Biochemist: The site on MbtH, a bacterial protein, mixes tryptophans, prolines and isoleucines with charged side chains and exposed backbone. How does a binder cover the greasy parts while satisfying the polar ones? We start from a helical minibinder of 84 residues.

The target sequence is: MDAFTDFAVVMNHEEQYSIWPTELDVPAGWHTVGKSGAQQDCLDYIDEVWTDIRPLSLRTALGV

The starting binder is: SRIRRLAEELLEELREIIEEIAEEHGSEEVLEVFEELERVVEENEGHPELVAAILLLLLVRVRAAKSVSEVIRHIERAIRVFRQ

Structural biologist: Every structure and binding outcome here is computed, with no measurement behind it. Each variant carries a binder mutation and is compared with the parent sequence, meaning the best design up to that point.

Biochemist: What does p.Gln84Ile do, in the binder's terminal loop?

Structural biologist: Predicted binding is greatly reduced. Glutamine lies against target Arg54 and Pro55, and isoleucine keeps both while adding Ile53. The contacts don't explain the loss, though a chain end may be better served by a polar residue.

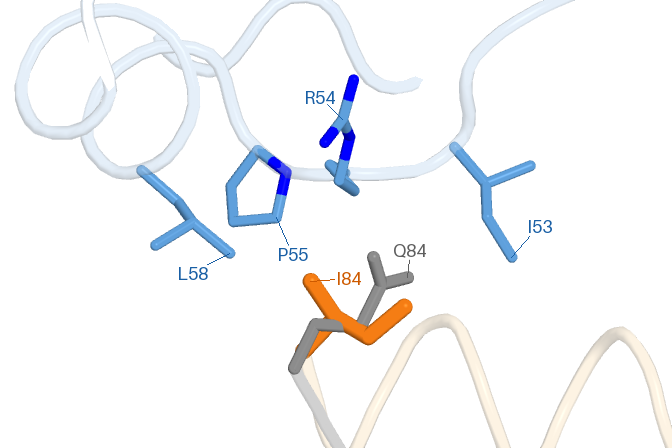
The p.Gln84Ile site, with the old side chain gray, the new one orange, and target Ile53, Arg54, Pro55 and Leu58 blue. Each close-up shows one of several predicted models, with close polar atoms joined by dashes; the text counts only contacts that most of the models share.

Biochemist: And p.Leu56Met, in helix 3?

Structural biologist: Predicted affinity is higher, and this becomes the parent sequence. Either side chain rests on target Trp20 and Pro21, but binder Leu57 now reaches target Ile19 and binder Val60 reaches target Phe7, while binder Arg77 leaves target Ile53. Flexible, unbranched methionine may let the helix settle more closely.

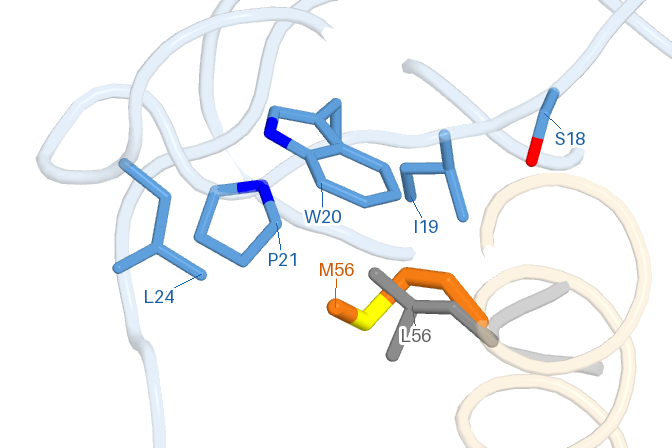
Mutation p.Leu56Met beside target Ile19, Trp20 and Pro21.

Biochemist: How does p.Val81Ile fare in helix 4?

Structural biologist: Predicted binding is unchanged, so valine stays. Both residues meet target Trp50 and Ile53, a hydrophobic patch that seems to accept the extra carbon. Binder Arg77 loses its hydrogen bond to the target's Trp50 backbone.

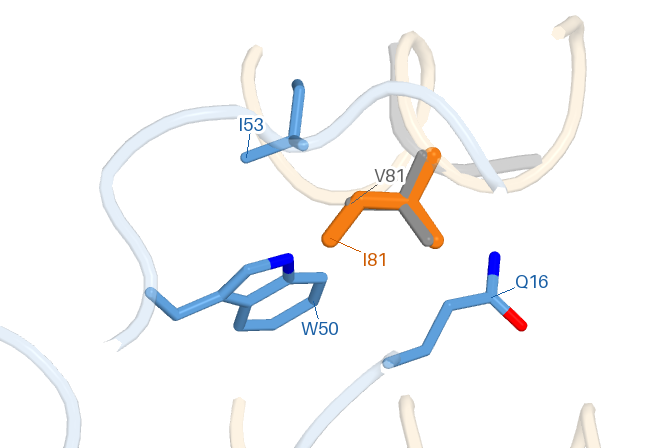
Target Gln16, Trp50 and Ile53 around p.Val81Ile.

Biochemist: What about a small polar residue in helix 3, p.Leu50Ser?

Structural biologist: It ranks about level. Leucine only grazes target Asn12, Gln16 and Trp30, and serine grazes Trp30, so there may be little to lose. Elsewhere, binder Ala52 picks up target Trp20, and binder Arg80 picks up target Ile53.

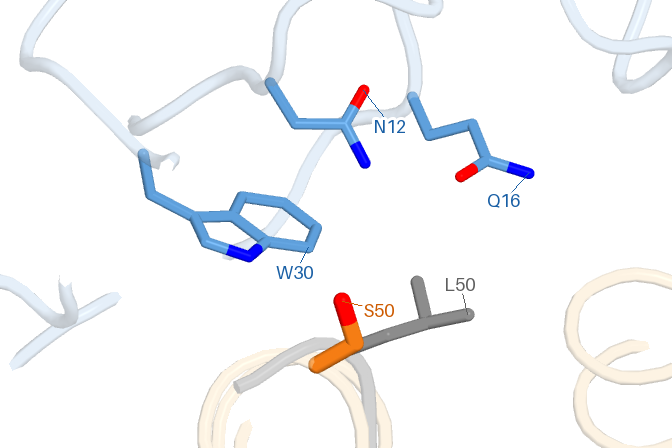
Mutation p.Leu50Ser with target Asn12, Gln16 and Trp30.

Biochemist: In helix 1, what follows from p.Ile3Val?

Structural biologist: Predicted affinity holds steady. Isoleucine leans on target Trp20 and Pro27, whereas the shorter valine just brushes Pro27, which suggests that this packing contributes little.

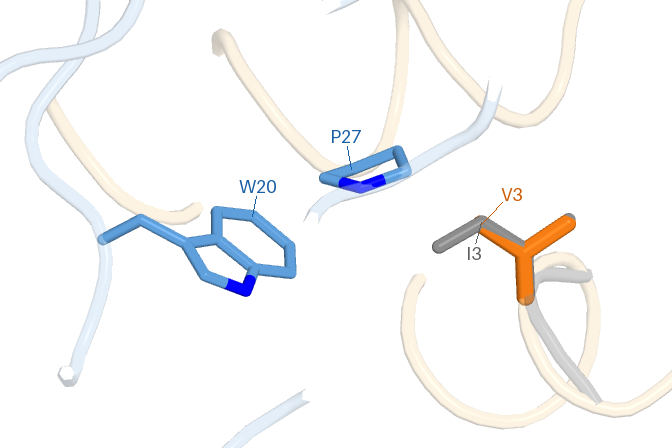
Target Trp20 and Pro27 near p.Ile3Val.

Biochemist: And p.Ile54Gln, in helix 3?

Structural biologist: That is a predicted gain, and it joins Met56 in the parent sequence. Isoleucine makes only glancing contact with target Tyr17, Ser18, Trp30 and Trp50. Glutamine hydrogen-bonds to the Tyr17 backbone, and binder Leu50 now settles against target Trp30. The amide probably satisfies a backbone group on the target's strand, which a hydrocarbon side chain cannot do.

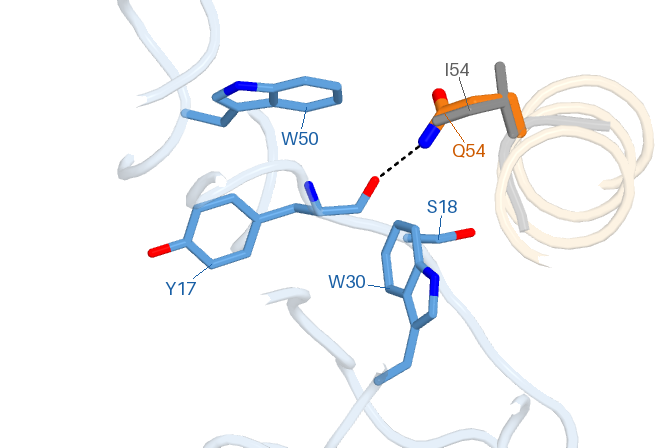
Mutation p.Ile54Gln among target Tyr17, Ser18, Trp30 and Trp50.

Biochemist: What happens with p.Glu49Leu, in the same helix?

Structural biologist: It is computed to be strongly unfavorable, so glutamate stays. Both side chains sit against target Pro27 and Ala28, leaving no obvious cause in the contacts. Perhaps a bulky hydrophobic group is poorly accommodated beside this loop.

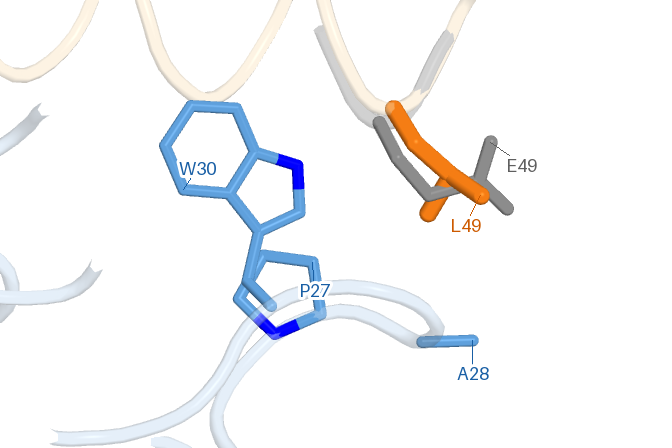
Target Pro27, Ala28 and Trp30 around p.Glu49Leu.

Biochemist: Further along helix 3, how does p.Val60Ala do?

Structural biologist: Predicted binding is much the same. Valine contacts target Phe7, Ile19, Gln39 and Leu43. Alanine keeps all but Phe7 and adds a hydrogen bond from its backbone to Gln39, while binder Leu57 loses target Ile19. These changes may offset each other.

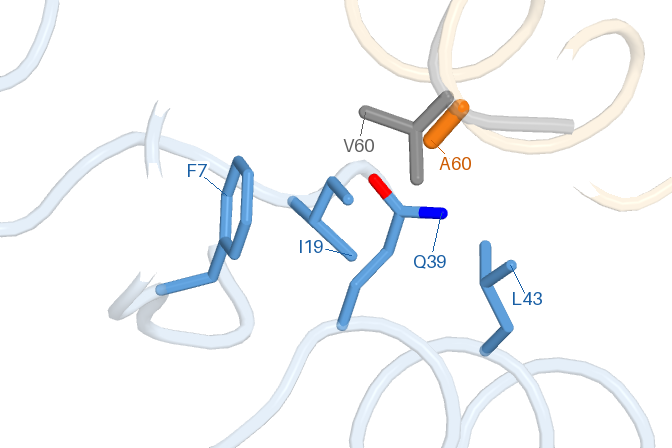
Mutation p.Val60Ala facing target Phe7, Ile19, Gln39 and Leu43.

Biochemist: And p.Arg77Tyr, in helix 4?

Structural biologist: It ranks alongside the parent sequence. Arginine's hydrogen bond to the backbone of target Trp50 gives way to tyrosine lying against target Ile53, apparently an even trade of polar for nonpolar contact.

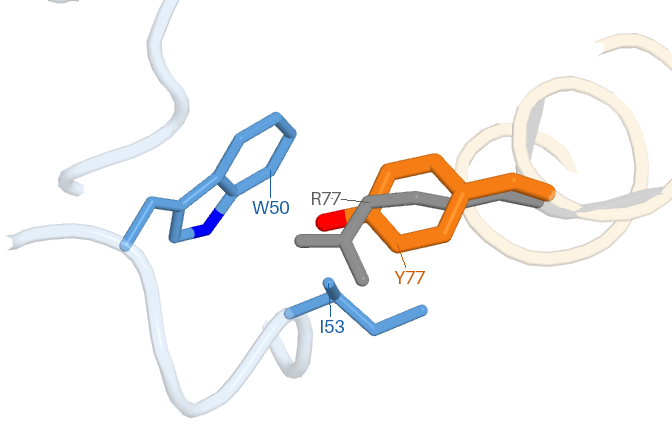
Target Trp50 and Ile53 beside p.Arg77Tyr.

Biochemist: What does the charge reversal p.Arg80Glu do in that helix?

Structural biologist: It leaves predicted affinity unchanged. Either residue scarcely reaches target Ile53, so the target seems indifferent to the charge here.

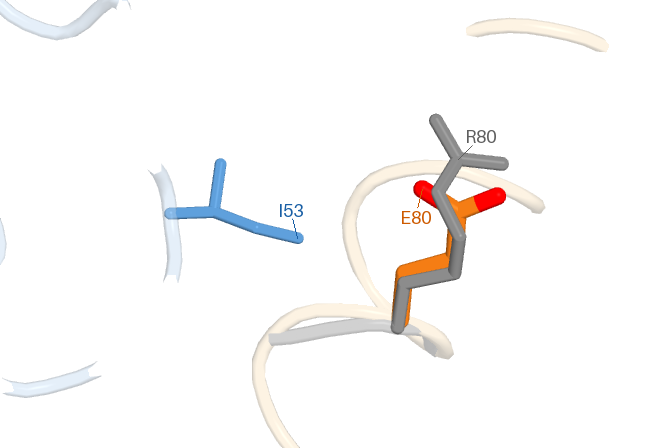
Mutation p.Arg80Glu near target Ile53.

Biochemist: Back in helix 3, what about p.Val60Tyr?

Structural biologist: The computed effect is neutral, and valine remains. Tyrosine retains target Phe7, Ile19 and Gln39, exchanges Leu43 for Phe4, and hydrogen-bonds to the Phe4 backbone and, through its own backbone, to Gln39. Binder Arg63 gains target Ala3, while binder Leu57 loses target Ile19. Added contacts need not improve a prediction.

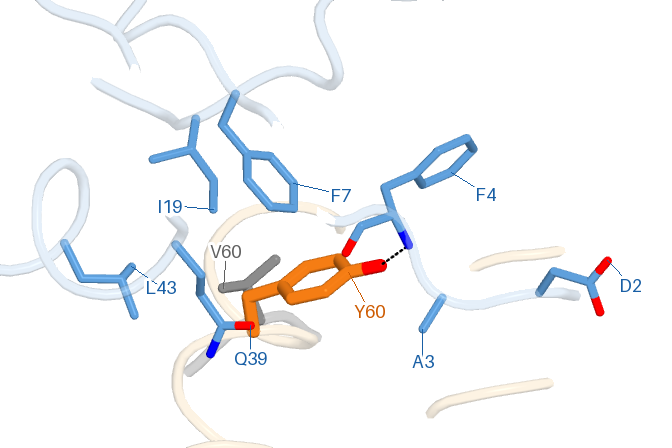
Mutation p.Val60Tyr among target Ala3, Phe4, Phe7, Ile19, Gln39 and Leu43.

Biochemist: How does p.Val81Ser turn out, in helix 4?

Structural biologist: It brings a large predicted loss. Serine gives up valine's packing against target Trp50 and Ile53, making a backbone hydrogen bond to target Gln16 instead. Binder Arg77 and Arg80 move onto target Ile53, but binder Gln54 loses its bond to target Tyr17, and binder Leu50 leaves target Trp30. Since isoleucine is tolerated, this patch probably needs hydrophobic cover.

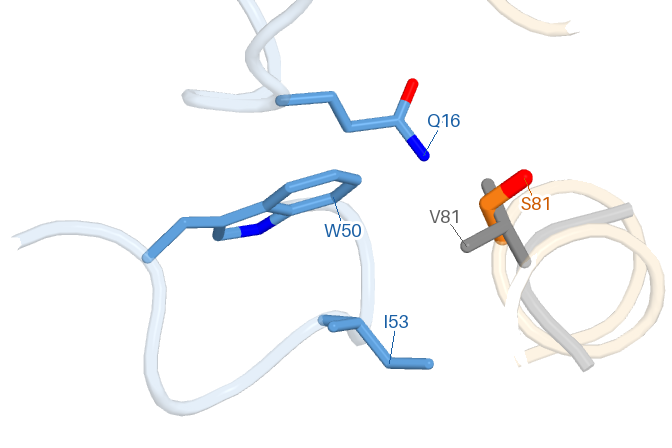
Target Gln16, Trp50 and Ile53 around p.Val81Ser.

Biochemist: And p.Arg61Asn, in helix 3?

Structural biologist: Predicted affinity is far lower. Arginine forms a salt bridge with target Asp47, whereas the short, neutral asparagine only skims target Gln16 and Trp50. The binder shifts: its Arg2 pairs with target Glu23 and its Leu6 meets target Met1 and Phe4, while its Ile3, Glu49 and Leu50 lose target Pro27, Ala28 and Trp30, respectively. The original salt bridge likely holds the binder in register.

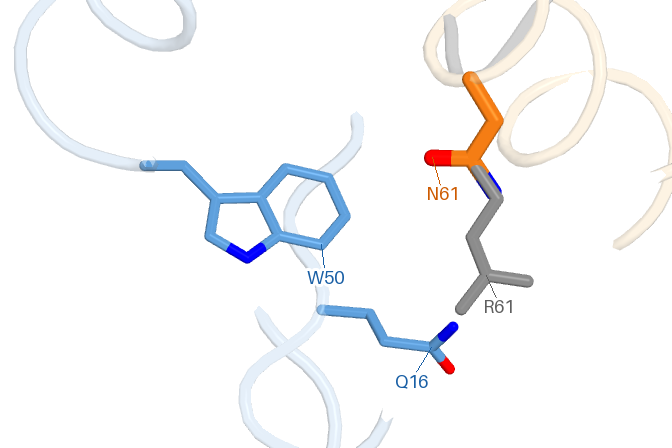
Mutation p.Arg61Asn near target Gln16 and Trp50, with the old binder laid onto the new pose.

Biochemist: What comes of p.Leu10Phe, in helix 1?

Structural biologist: There is no real change in predicted binding. Leucine touches target Met1, and the aromatic ring reaches target Trp20 as well, without evident benefit.

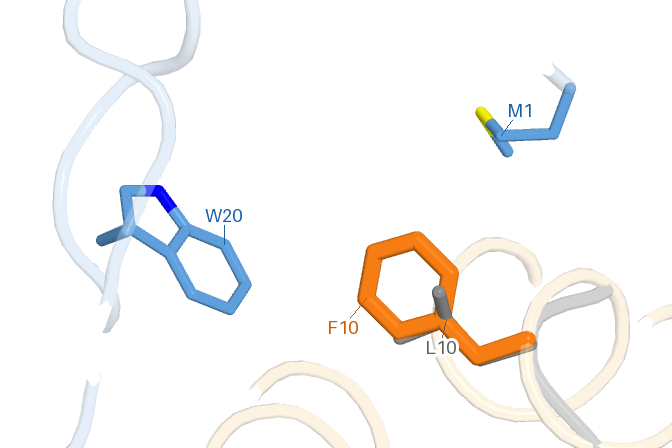
Target Met1 and Trp20 beside p.Leu10Phe.

Biochemist: What about p.Glu49Ala, in helix 3?

Structural biologist: This variant ranks about equal to the parent sequence. Glutamate's packing against target Pro27 and Ala28 dwindles to faint contact with those residues and Trp30. The charge therefore seems dispensable, and leucine's penalty more likely comes from its own greasy bulk.

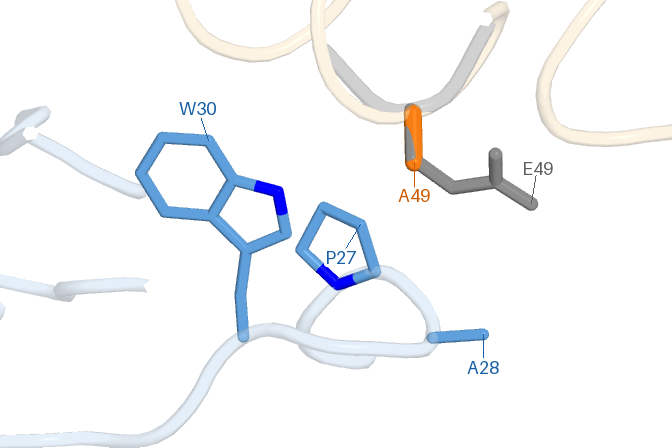
Mutation p.Glu49Ala with target Pro27, Ala28 and Trp30.

Biochemist: And p.Glu9Arg, in helix 1?

Structural biologist: Predicted binding is unchanged. Both residues lie at the fringe, hardly meeting target Met1, and neither charge finds a partner on the target.

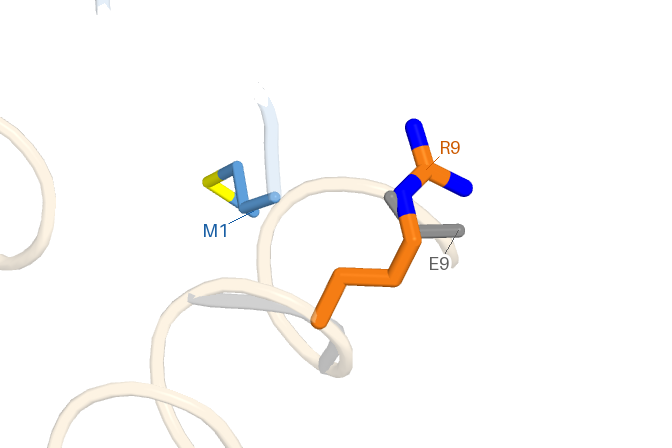
Target Met1 near p.Glu9Arg.

Biochemist: How does p.Ala64Ile fare, in helix 3?

Structural biologist: It ranks far worse. Alanine sits lightly by target Gln39, Gln40 and Leu43. With isoleucine the binder adopts a different pose, placing that side chain against target Trp50 and Ile53. The original arrangement may lack room for a branched residue beside the target's helix.

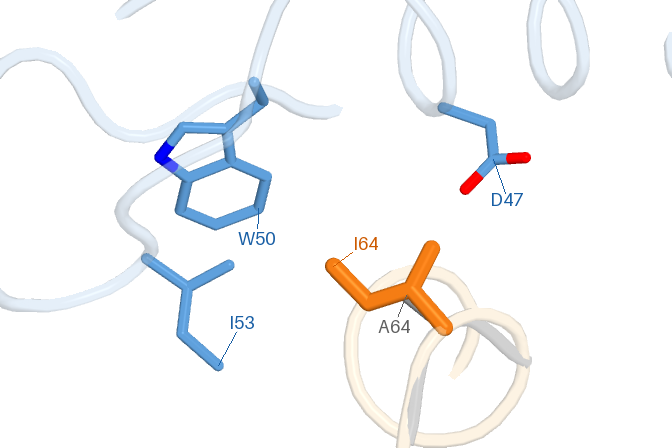
Mutation p.Ala64Ile near target Asp47, Trp50 and Ile53, with the old binder superimposed on the new pose.

Biochemist: Which design is best overall?

Structural biologist: The one carrying p.Leu56Met and p.Ile54Gln, whose predicted binding is greatly improved over the start.

Its sequence is: SRIRRLAEELLEELREIIEEIAEEHGSEEVLEVFEELERVVEENEGHPELVAAQLMLLLVRVRAAKSVSEVIRHIERAIRVFRQ

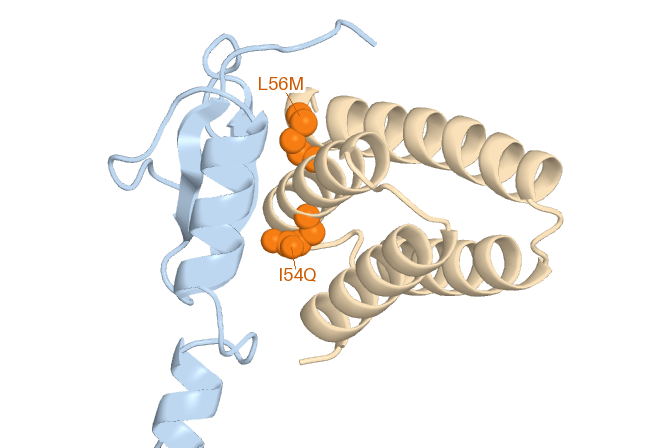
The whole final complex, with the target pale blue, the binder pale orange, and binder Gln54 and Met56 as orange spheres.

Biochemist: So what does this target want from a binder?

Structural biologist: The predictions favor an interface built around binder helix 3. They prefer flexible, hydrophobic Met56 against target Trp20 and Pro21, an amide at binder position 54 to bond with the target's Tyr17 backbone, and long, positive Arg61 to pair with target Asp47. Binder Ala53 and Leu57 also meet the target's strand around Ser18, although no variant tests them. In helix 4, position 81 does best with valine or isoleucine covering target Trp50 and Ile53.

Binder position 60 accepts alanine, valine or tyrosine, and the mutations tried at 3, 9, 10, 50, 77 and 80 make little computed difference. The predictions argue against removing the salt bridge at 61, putting serine at 81, or introducing bulky aliphatic residues at 49, 64 or 84. They favor hydrophobic side chains where these fit the target's nonpolar patches, and polar partners where it offers backbone or a carboxylate.